# Nanobody edits against a Bacillota acylphosphatase

The target was an acylphosphatase from Bacillota.

Target sequence: MITLQLNVYGFVQGVGFRFFTQRLADSYGDLTGFVKNEMDGSVTIEVRGPKQSVMKFVEDVKRSPAPSGHVDRVSITEIVDEKSYNGFKVIGY

Starting nanobody, numbered sequentially along the chain: EVQLVESGGGLVQPGGSLRLSCAASGFSISTYFMAWFRQAPGKEREGVSGIFSGDGSTYYADSVKGRFTISSDNAKNTVYLQMNSLRPEDTAVYYCARVGEVPLNSGGRYFVDYWGKGTLVTVSS

This is the structural model for those sequences.
């Protein structure tokens, strides 16, 4: 089990980016965390799960889950503290 | 057969209002993310607004937030876009879209699986 924070930059705030990120995370069946818009136009994701699922999810996010979105850059930080999440949530609806 | 039929476009003065409709058939809108896209002359098609009527979630591009309101009527299987305070830069062909249920294989990207034919909105003095 690993936990990553992703800071996602590009055209990532708009029609449904957070919604499609949540649908993508849920499609793995073993991911928890959240996705949140930031005031600077970026998106923060925290994702926890098996390393293989988490790393594949990171690659998927880089290609933008949303049809109208585009990801320019993702910064990745490992969260080493023990955290738990209830499902994978959209924050800031 | 899945069909999306837009209506309500036309010529309007700046500051005016229009209401677009997207009548869907062949599926229930309540189980899909439905969206409006637009394409201005010489520009790429861009997302405007979306709704997942299953939980009532709505989404807006920053350029239209506060001016446009998306809604749905599940009994009529229709999605609406109320456009207020229209500006010349809102001039575009507006398309209704259904977003597919699964991401692209190996790519993780969701895509539009059905497009409407579009309805033209012109905002000009």
């Amino acid at each position: 089990m690993i936990t990553l924070q992703l800071n996602v930059y590009g055209f990532v705030q708009g029609v449904g980016f957070r919604f499609f990120t949540q649908r993508l995370a849920d499609s793995y069946g073993d991911l928890t965390g959240f996705v949140k818009n930031e005031m600077d136009g970026s998106v923060t994701i925290e994702v926890r799960g098996p390393k293989q699922s988490v790393m594949k999810f990171v690659e998927d996010v880089k290609r933008s889950p949303a049809p109208s979105g585009h990801v320019d850059r993702v910064s990745i930080t490992e969260i080493v503290d023990e955290k738990s999440y209830n499902g994978f949530k959209v924050i800031g609806y | 057969e899945v069909q999306l039929v837009e209506s309500g476009g036309g010529l309007v003065q700046p500051g005016g209002s229009l209401r677009l409709s997207c009548a869907a058939s062949g599926f229930s809108i309540s189980t899909y993310f439905m969206a409006w896209f637009r394409q201005a002359p010489g520009k790429e098609r861009e997302g405007v607004s979306g709704i997942f009527s299953g939980d009532g979630s709505t989404y807006y591009a920053d350029s239209v937030k506060g001016r446009f309101t998306i809604s749905s009527d599940n009994a009529k299987n229709t999605v609406y876009l109320q456009m207020n305070s229209l500006r010349p830069e809102d001039t575009a062909v507006y398309y209704c879209a259904r977003v597919g249920e699964v991401p692209l294989n190996s790519g993780g990207r969701y895509f539009v699986d059905y497009w409407g034919k579009g309805t033209l909105v012109t905002v000009s003095s």

All structures and effects on binding described here were computed, and none was measured in an experiment.

## CDR1 and the base of CDR3

The first mutant carried F33P in the binder's CDR1. The starting design could not be placed reliably on the target, so F33 had no assignable contacts. For the F33P variant, the predicted affinity declined. Its placement was also uncertain, leaving no structural explanation, and the starting design remained the current lead.

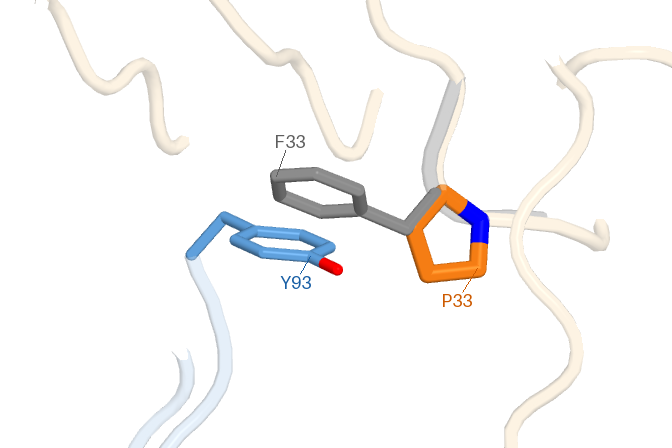
F33P near target Y93, with the old binder laid onto the new pose, the old side chain in gray, the new one in orange and target residues in blue. Each close-up shows one of several predicted models, with close polar atoms joined by dashes; the discussion ignores those that don't recur across predictions.

The next edit was F111R in CDR3, where the original contacts were likewise unknown. Predicted binding improved, and this mutant became the current lead. The model now settled on a position for the binder, with R111 just grazing target P67. So light a contact did not explain the gain.

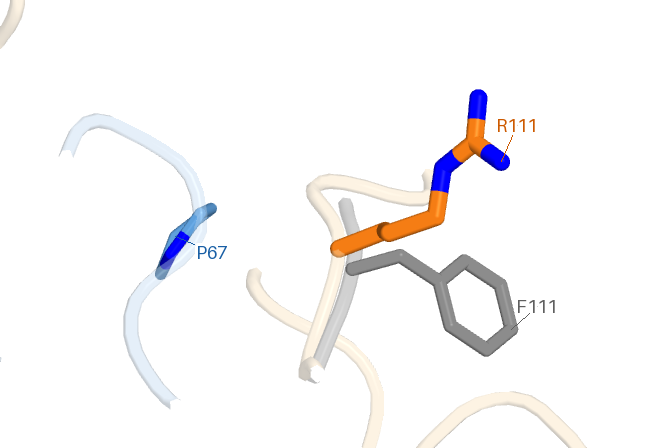
F111R shown with target P67.

## CDR3 along the target's helices

G107H, G108R and Y110A were made together in CDR3. G107 had brushed target D60 and R63, and G108 had brushed target L24, D60 and P65. Y110 had rested against target F20 and R23 and formed a backbone-to-backbone hydrogen bond with target P65. After these edits, the binder was predicted to bind more loosely. No dependable pose emerged, and the loss could not be assigned to any one edit.

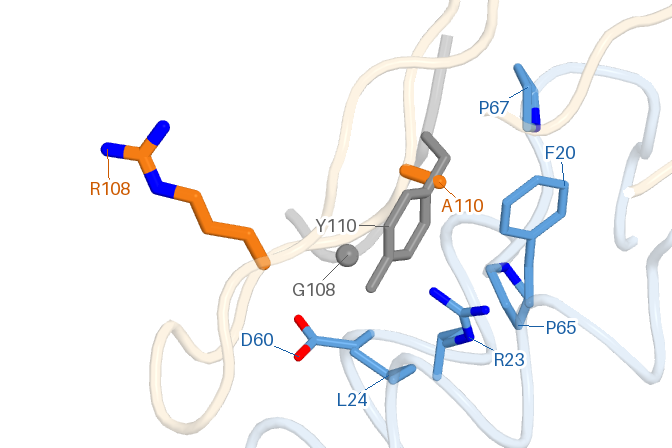
Y110A and G108R shown with target F20, R23, L24, D60, P65 and P67.

Another CDR3 mutant paired P103S with G108R. P103 had made no consistent contact, while G108 lay lightly against target L24, D60 and P65. For this pair, computed binding was lower. The binding geometry became uncertain, so the contacts offered no reason, and both edits were dropped.

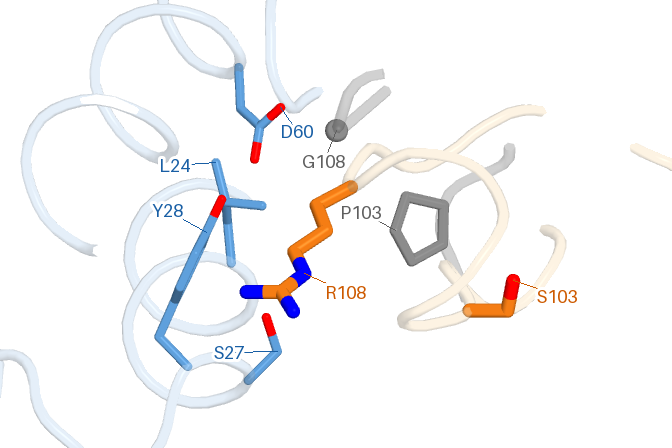
G108R and P103S shown with target L24, S27, Y28 and D60.

E101D shortened an acidic CDR3 side chain that had no lasting contact with the target. As far as predicted binding went, the edit was neutral. D101 came only into marginal contact with target R23, apparently too little to matter, and the current lead kept E101.

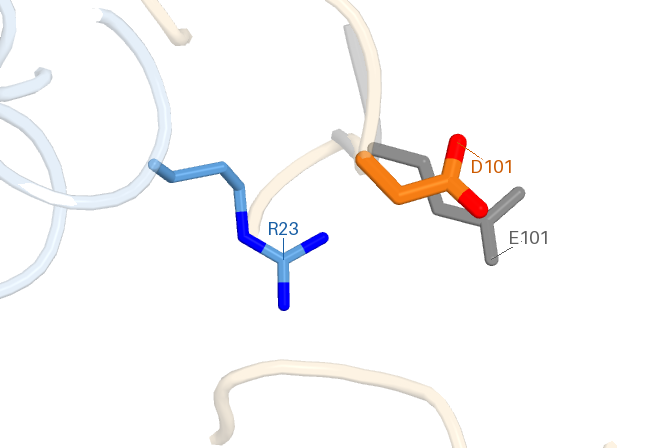
E101D shown with target R23.

F33W, G107V and G108I enlarged one CDR1 and two CDR3 residues. In the current lead, F33 sat against target V15, F19 and F20, while the glycines skirted the region around target D60. Predicted affinity was severely compromised, and the binder lost its defined position. Tryptophan may have crowded the hydrophobic patch, or the branched residues may have restricted a loop shaped by glycines, but the mutant did not separate these possibilities.

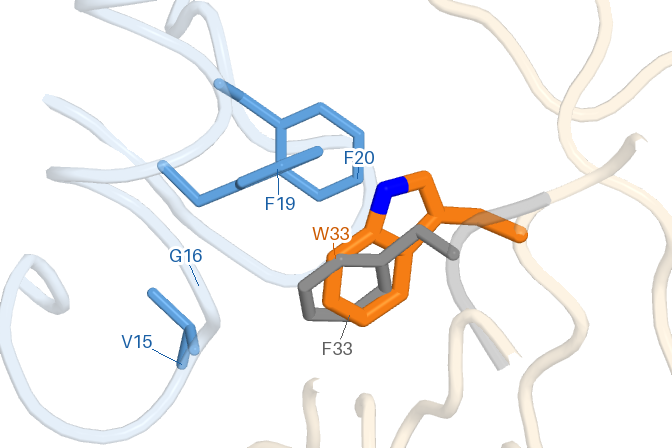
F33W shown with target V15, G16, F19 and F20.

G108R was then tested alone, at the glycine that brushed target L24, D60 and P65. For this variant, the modelled affinity declined. R108 reached target S27, but the neighboring binder residue R109 lost its hydrogen bonds to the backbone of target R63, A66 and P67. R109 also came close to the positive charge of target R63. In this version of the loop, the new contact seemed to cost more than it provided.

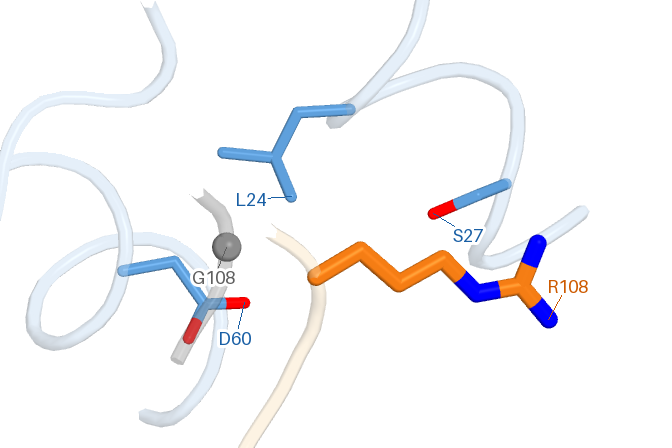
G108R shown with target L24, S27 and D60.

The following mutant combined G108R with Y110A, replacing both the lightly contacting glycine and the tyrosine that lay against target F20 and R23. Predicted binding worsened sharply, and no reliable pose remained. The loss exceeded that for G108R alone, suggesting that this version of the loop relied on the tyrosine. The current lead still differed from the start only by F111R.

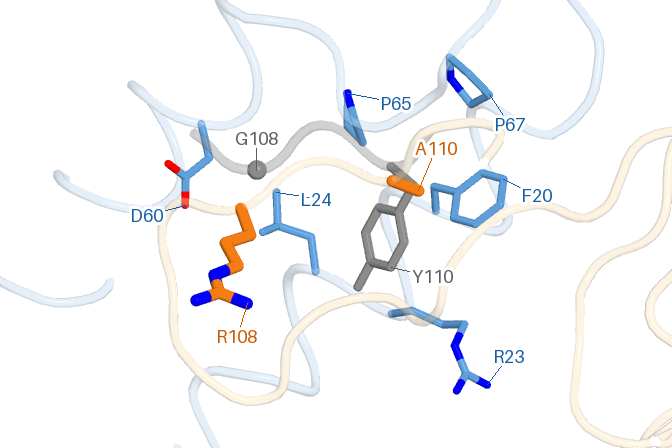
Y110A and G108R shown with target F20, R23, L24, D60, P65 and P67.

## The surface around target F19, F20 and R23

F52G in CDR2 was combined with V99Y and R111L in CDR3. F52 had contacted target F19 and R23, V99 had fitted against target F20 and P67, and R111 had grazed P67. After these edits, the binder was expected to bind much more loosely, and it could no longer be positioned with confidence. Removing one aromatic ring and forcing another into a valine's space were both plausible causes, although neither was isolated.

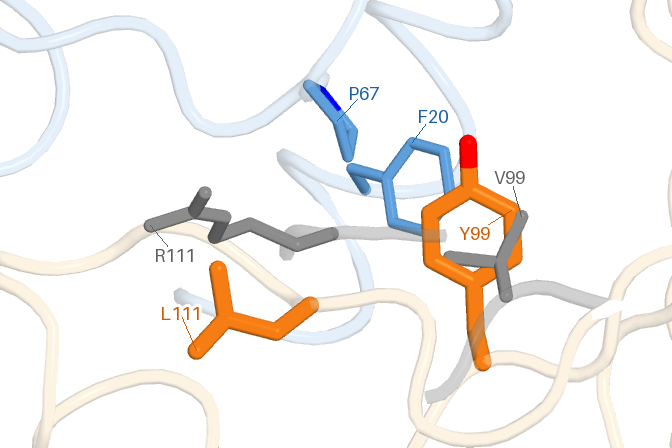
V99Y and R111L shown with target F20 and P67.

E101D and Y110A were next made together. E101 had no regular partner, whereas Y110 covered target F20 and R23 and bonded through its backbone to target P65. For this pair, predicted binding was higher, and the mutant became the current lead.

D101 now lay against target R23 and formed a salt bridge with it. A110 retained both the F20 contact and the backbone bond, and binder V102 gained contacts with target F20, R23 and L24. Because E101D alone had been neutral, removing the tyrosine ring probably made room for D101 and V102 to approach the helix.

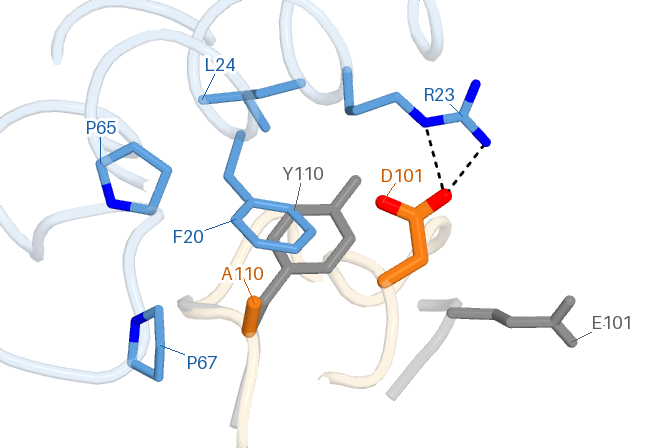
Y110A and E101D shown with target F20, R23, L24, P65 and P67.

S28T added a methyl group to a CDR1 residue that did not consistently reach the target. In terms of computed binding, the edit was neutral. T28 also stayed clear of the target, which probably explained the lack of effect, and it was not adopted at this step.

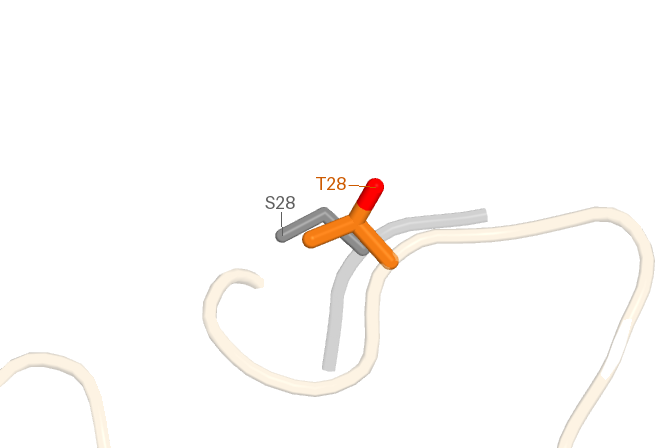
S28T, with no target residue close enough to be drawn.

V102F and R109I changed two CDR3 contact residues. V102 had nestled against target F20, R23 and L24. R109 had lain along target S64 and P65 and hydrogen-bonded to the backbone of target A66 and G69. Predicted affinity fell steeply, with no trustworthy pose, and the pair was discarded. Isoleucine cannot donate side-chain hydrogen bonds, and phenylalanine may have been too large for the valine's site, so either could have contributed.

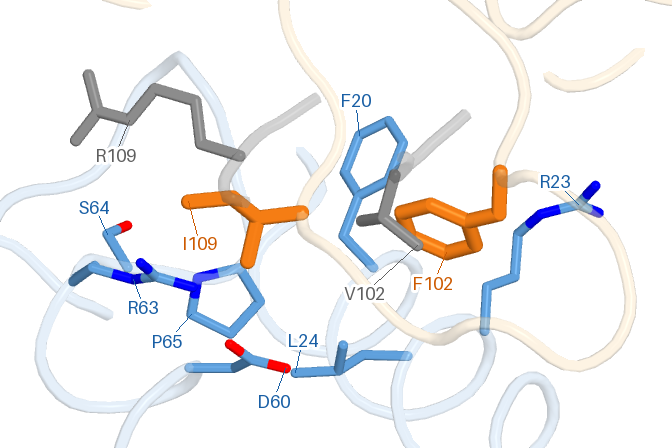
R109I and V102F shown with target F20, R23, L24, D60, R63, S64 and P65.

## CDR3 and the rim near target S27 and D60

G107H and G108R were introduced into the current lead, which now contained D101, A110 and R111. G107 had skimmed target D60 and R63, and G108 had skimmed target P65. For this variant, the predicted affinity improved, and both edits were carried forward.

R108 lay against target L24, Y28 and D60 and hydrogen-bonded to target S27. H107 only brushed target R63, and binder V102 lost its contact with L24. Arginine plausibly suited this rim because its long chain could cover the leucine while its charged end reached polar groups. The benefit depended on context, however. The earlier G107H, G108R and Y110A mutant had fared poorly and differed from this one only in having E101, which suggested that D101 helped seat the remodelled loop.

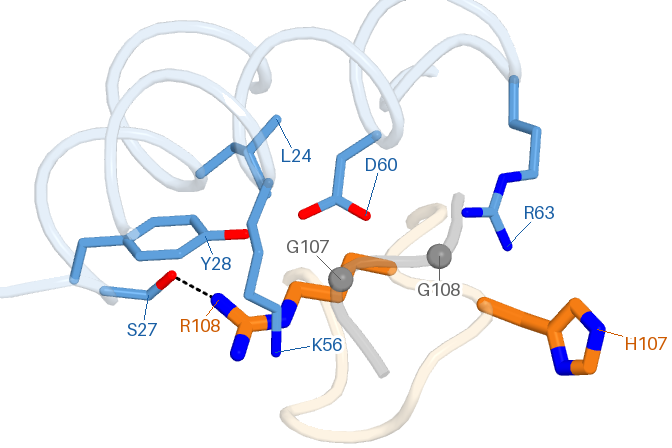
G108R and G107H shown with target L24, S27, Y28, K56, D60 and R63.

T31S in CDR1 was combined with the CDR3 reversions D101E and R108G. T31 had no stable contact, D101 held the salt bridge to target R23, and R108 spanned target L24, S27, Y28 and D60. Modelled binding worsened greatly. Neither S31 nor E101 engaged the target consistently, G108 merely grazed target L24, S64 and P65, and binder V102 lost its contact with R23. The two reversions were the likelier causes, although their shares were unresolved.

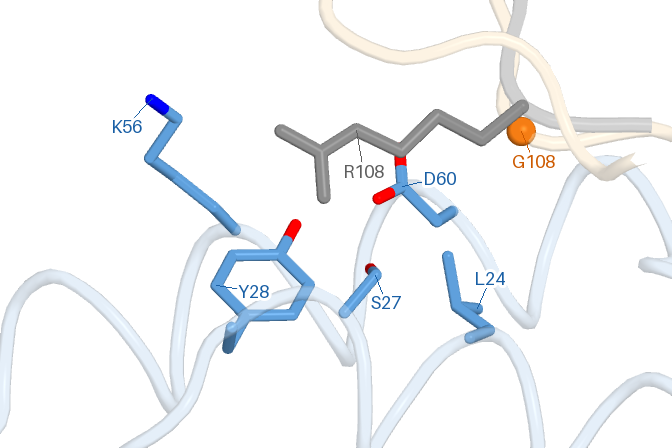
R108G shown with target L24, S27, Y28, K56 and D60.

S28T in CDR1 was then joined by P103S and L104E in CDR3. Binder S28 and P103 had no persistent contacts, and L104 made only slight contact with target S27. After these edits, the binder was predicted to bind more tightly, and the mutant became the current lead.

None of the new residues touched the target steadily. Binder R108 also lost its contact with target Y28, and R109 no longer packed against target A66, so the contacts did not account for the gain. S28T had been neutral alone, which pointed tentatively to the two CDR3 edits, perhaps through loop shape or a more polar exposed surface.

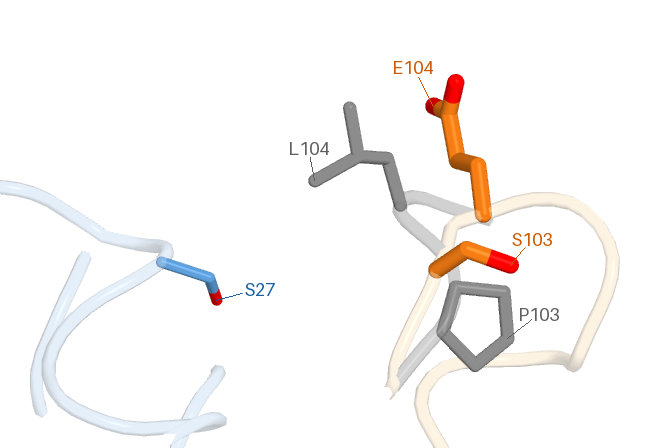
L104E and P103S shown with target S27.

R108I and A110M placed hydrophobic replacements on either side of binder R109. R108 had contacted target L24 and D60 and hydrogen-bonded to target S27, while A110 touched target F20 and bonded to the P65 backbone. For this pair, computed binding was far lower and the pose was unresolved. Losing the arginine's polar end or refilling the space at position 110 could each have disturbed the loop, and neither edit was kept.

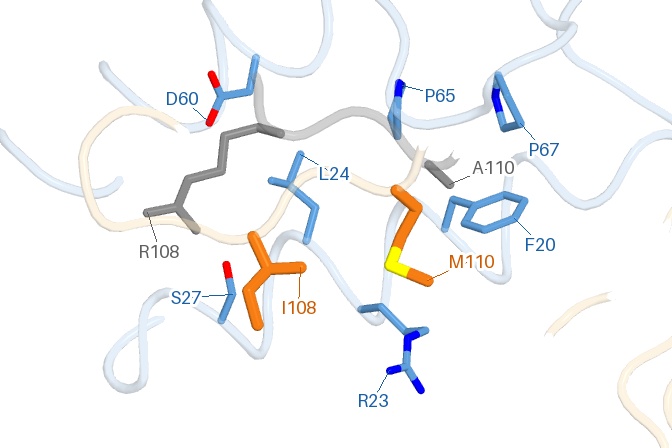
A110M and R108I shown with target F20, R23, L24, S27, D60, P65 and P67.

## CDR2 and the target's loops

F52P replaced the CDR2 phenylalanine that rested against target F19. As far as predicted binding went, the edit was strongly detrimental. P52 still touched F19 and binder R108 regained target Y28, but R109 lost its hydrogen bond to the backbone of target G69. Proline probably covered F19 less well than an aromatic ring and may also have distorted CDR2. This fitted the earlier loss in the mutant containing F52G.

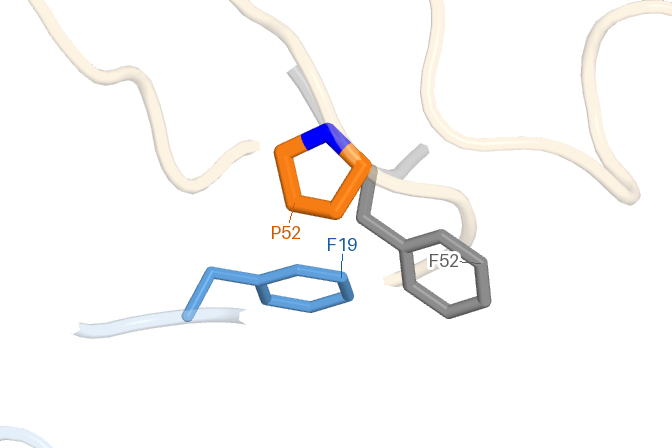
F52P shown with target F19.

G50N in CDR2 was paired with R109P in CDR3. G50 had lightly touched target V15. R109 had run along target S64 and P65 and hydrogen-bonded to the backbone of target R63, A66 and G69. Predicted affinity was heavily compromised, and the model found no convincing placement. Proline could not supply those bonds, making it a likely cause, although crowding by N50 was not excluded.

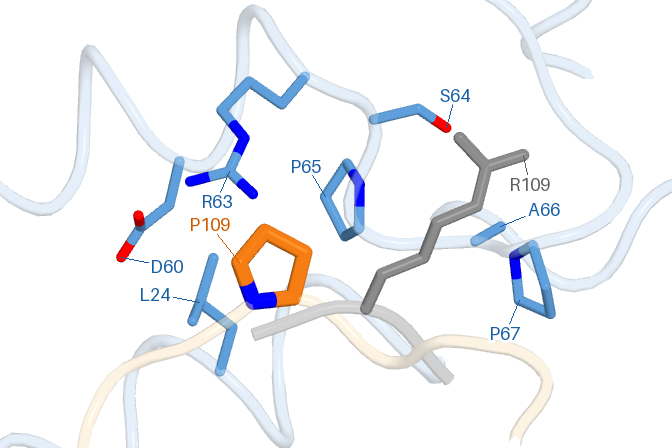
R109P shown with target L24, D60, R63, S64, P65, A66 and P67.

## The resulting interface

The best design overall was the lead obtained with S28T, P103S and L104E, which also carried E101D, G107H, G108R, Y110A and F111R. Its predicted binding was far better than that of the start, and its interface was modelled with moderate confidence.

Final sequence: EVQLVESGGGLVQPGGSLRLSCAASGFTISTYFMAWFRQAPGKEREGVSGIFSGDGSTYYADSVKGRFTISSDNAKNTVYLQMNSLRPEDTAVYYCARVGDVSENSHRRARVDYWGKGTLVTVSS

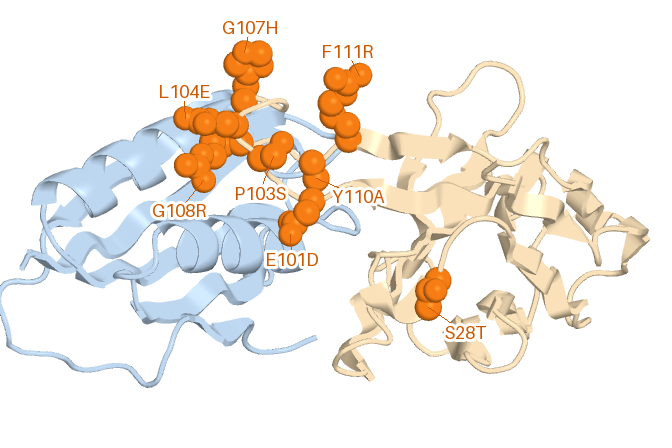
The whole final complex, with the target in pale blue, the binder in pale orange and the side chains that differ from the start as orange spheres.

The predictions favored aromatic and compact hydrophobic residues over the target's F19 and F20. Binder F33 covered both, together with target V15 and G16, while F52 and Y59 lay against F19. Binder V99, V102 and A110 gathered around target F20, with V99 extending to target P67 and V102 to target R23 and L24.

Around this patch, the models favored specific polar partners. Binder D101 formed a salt bridge with target R23 when accompanied by the small A110, whose backbone bonded to target P65. Binder R109 hydrogen-bonded to the backbone of target R63, A66 and G69. R108 bridged target L24, S27 and D60, but was favored only alongside D101, H107 and A110. Arginine was also preferred to phenylalanine at binder position 111, for reasons the contacts did not reveal.

The predictions argued against proline at binder positions 33 and 52 and against lengthening D101 in the remodelled loop. They also disfavored every mutant that replaced R109 or enlarged F33, V99, V102 or A110, although those edits were always accompanied by others. Above all, they favored treating CDR3 as a unit, since the same edit could accompany a loss or a gain depending on its neighbors.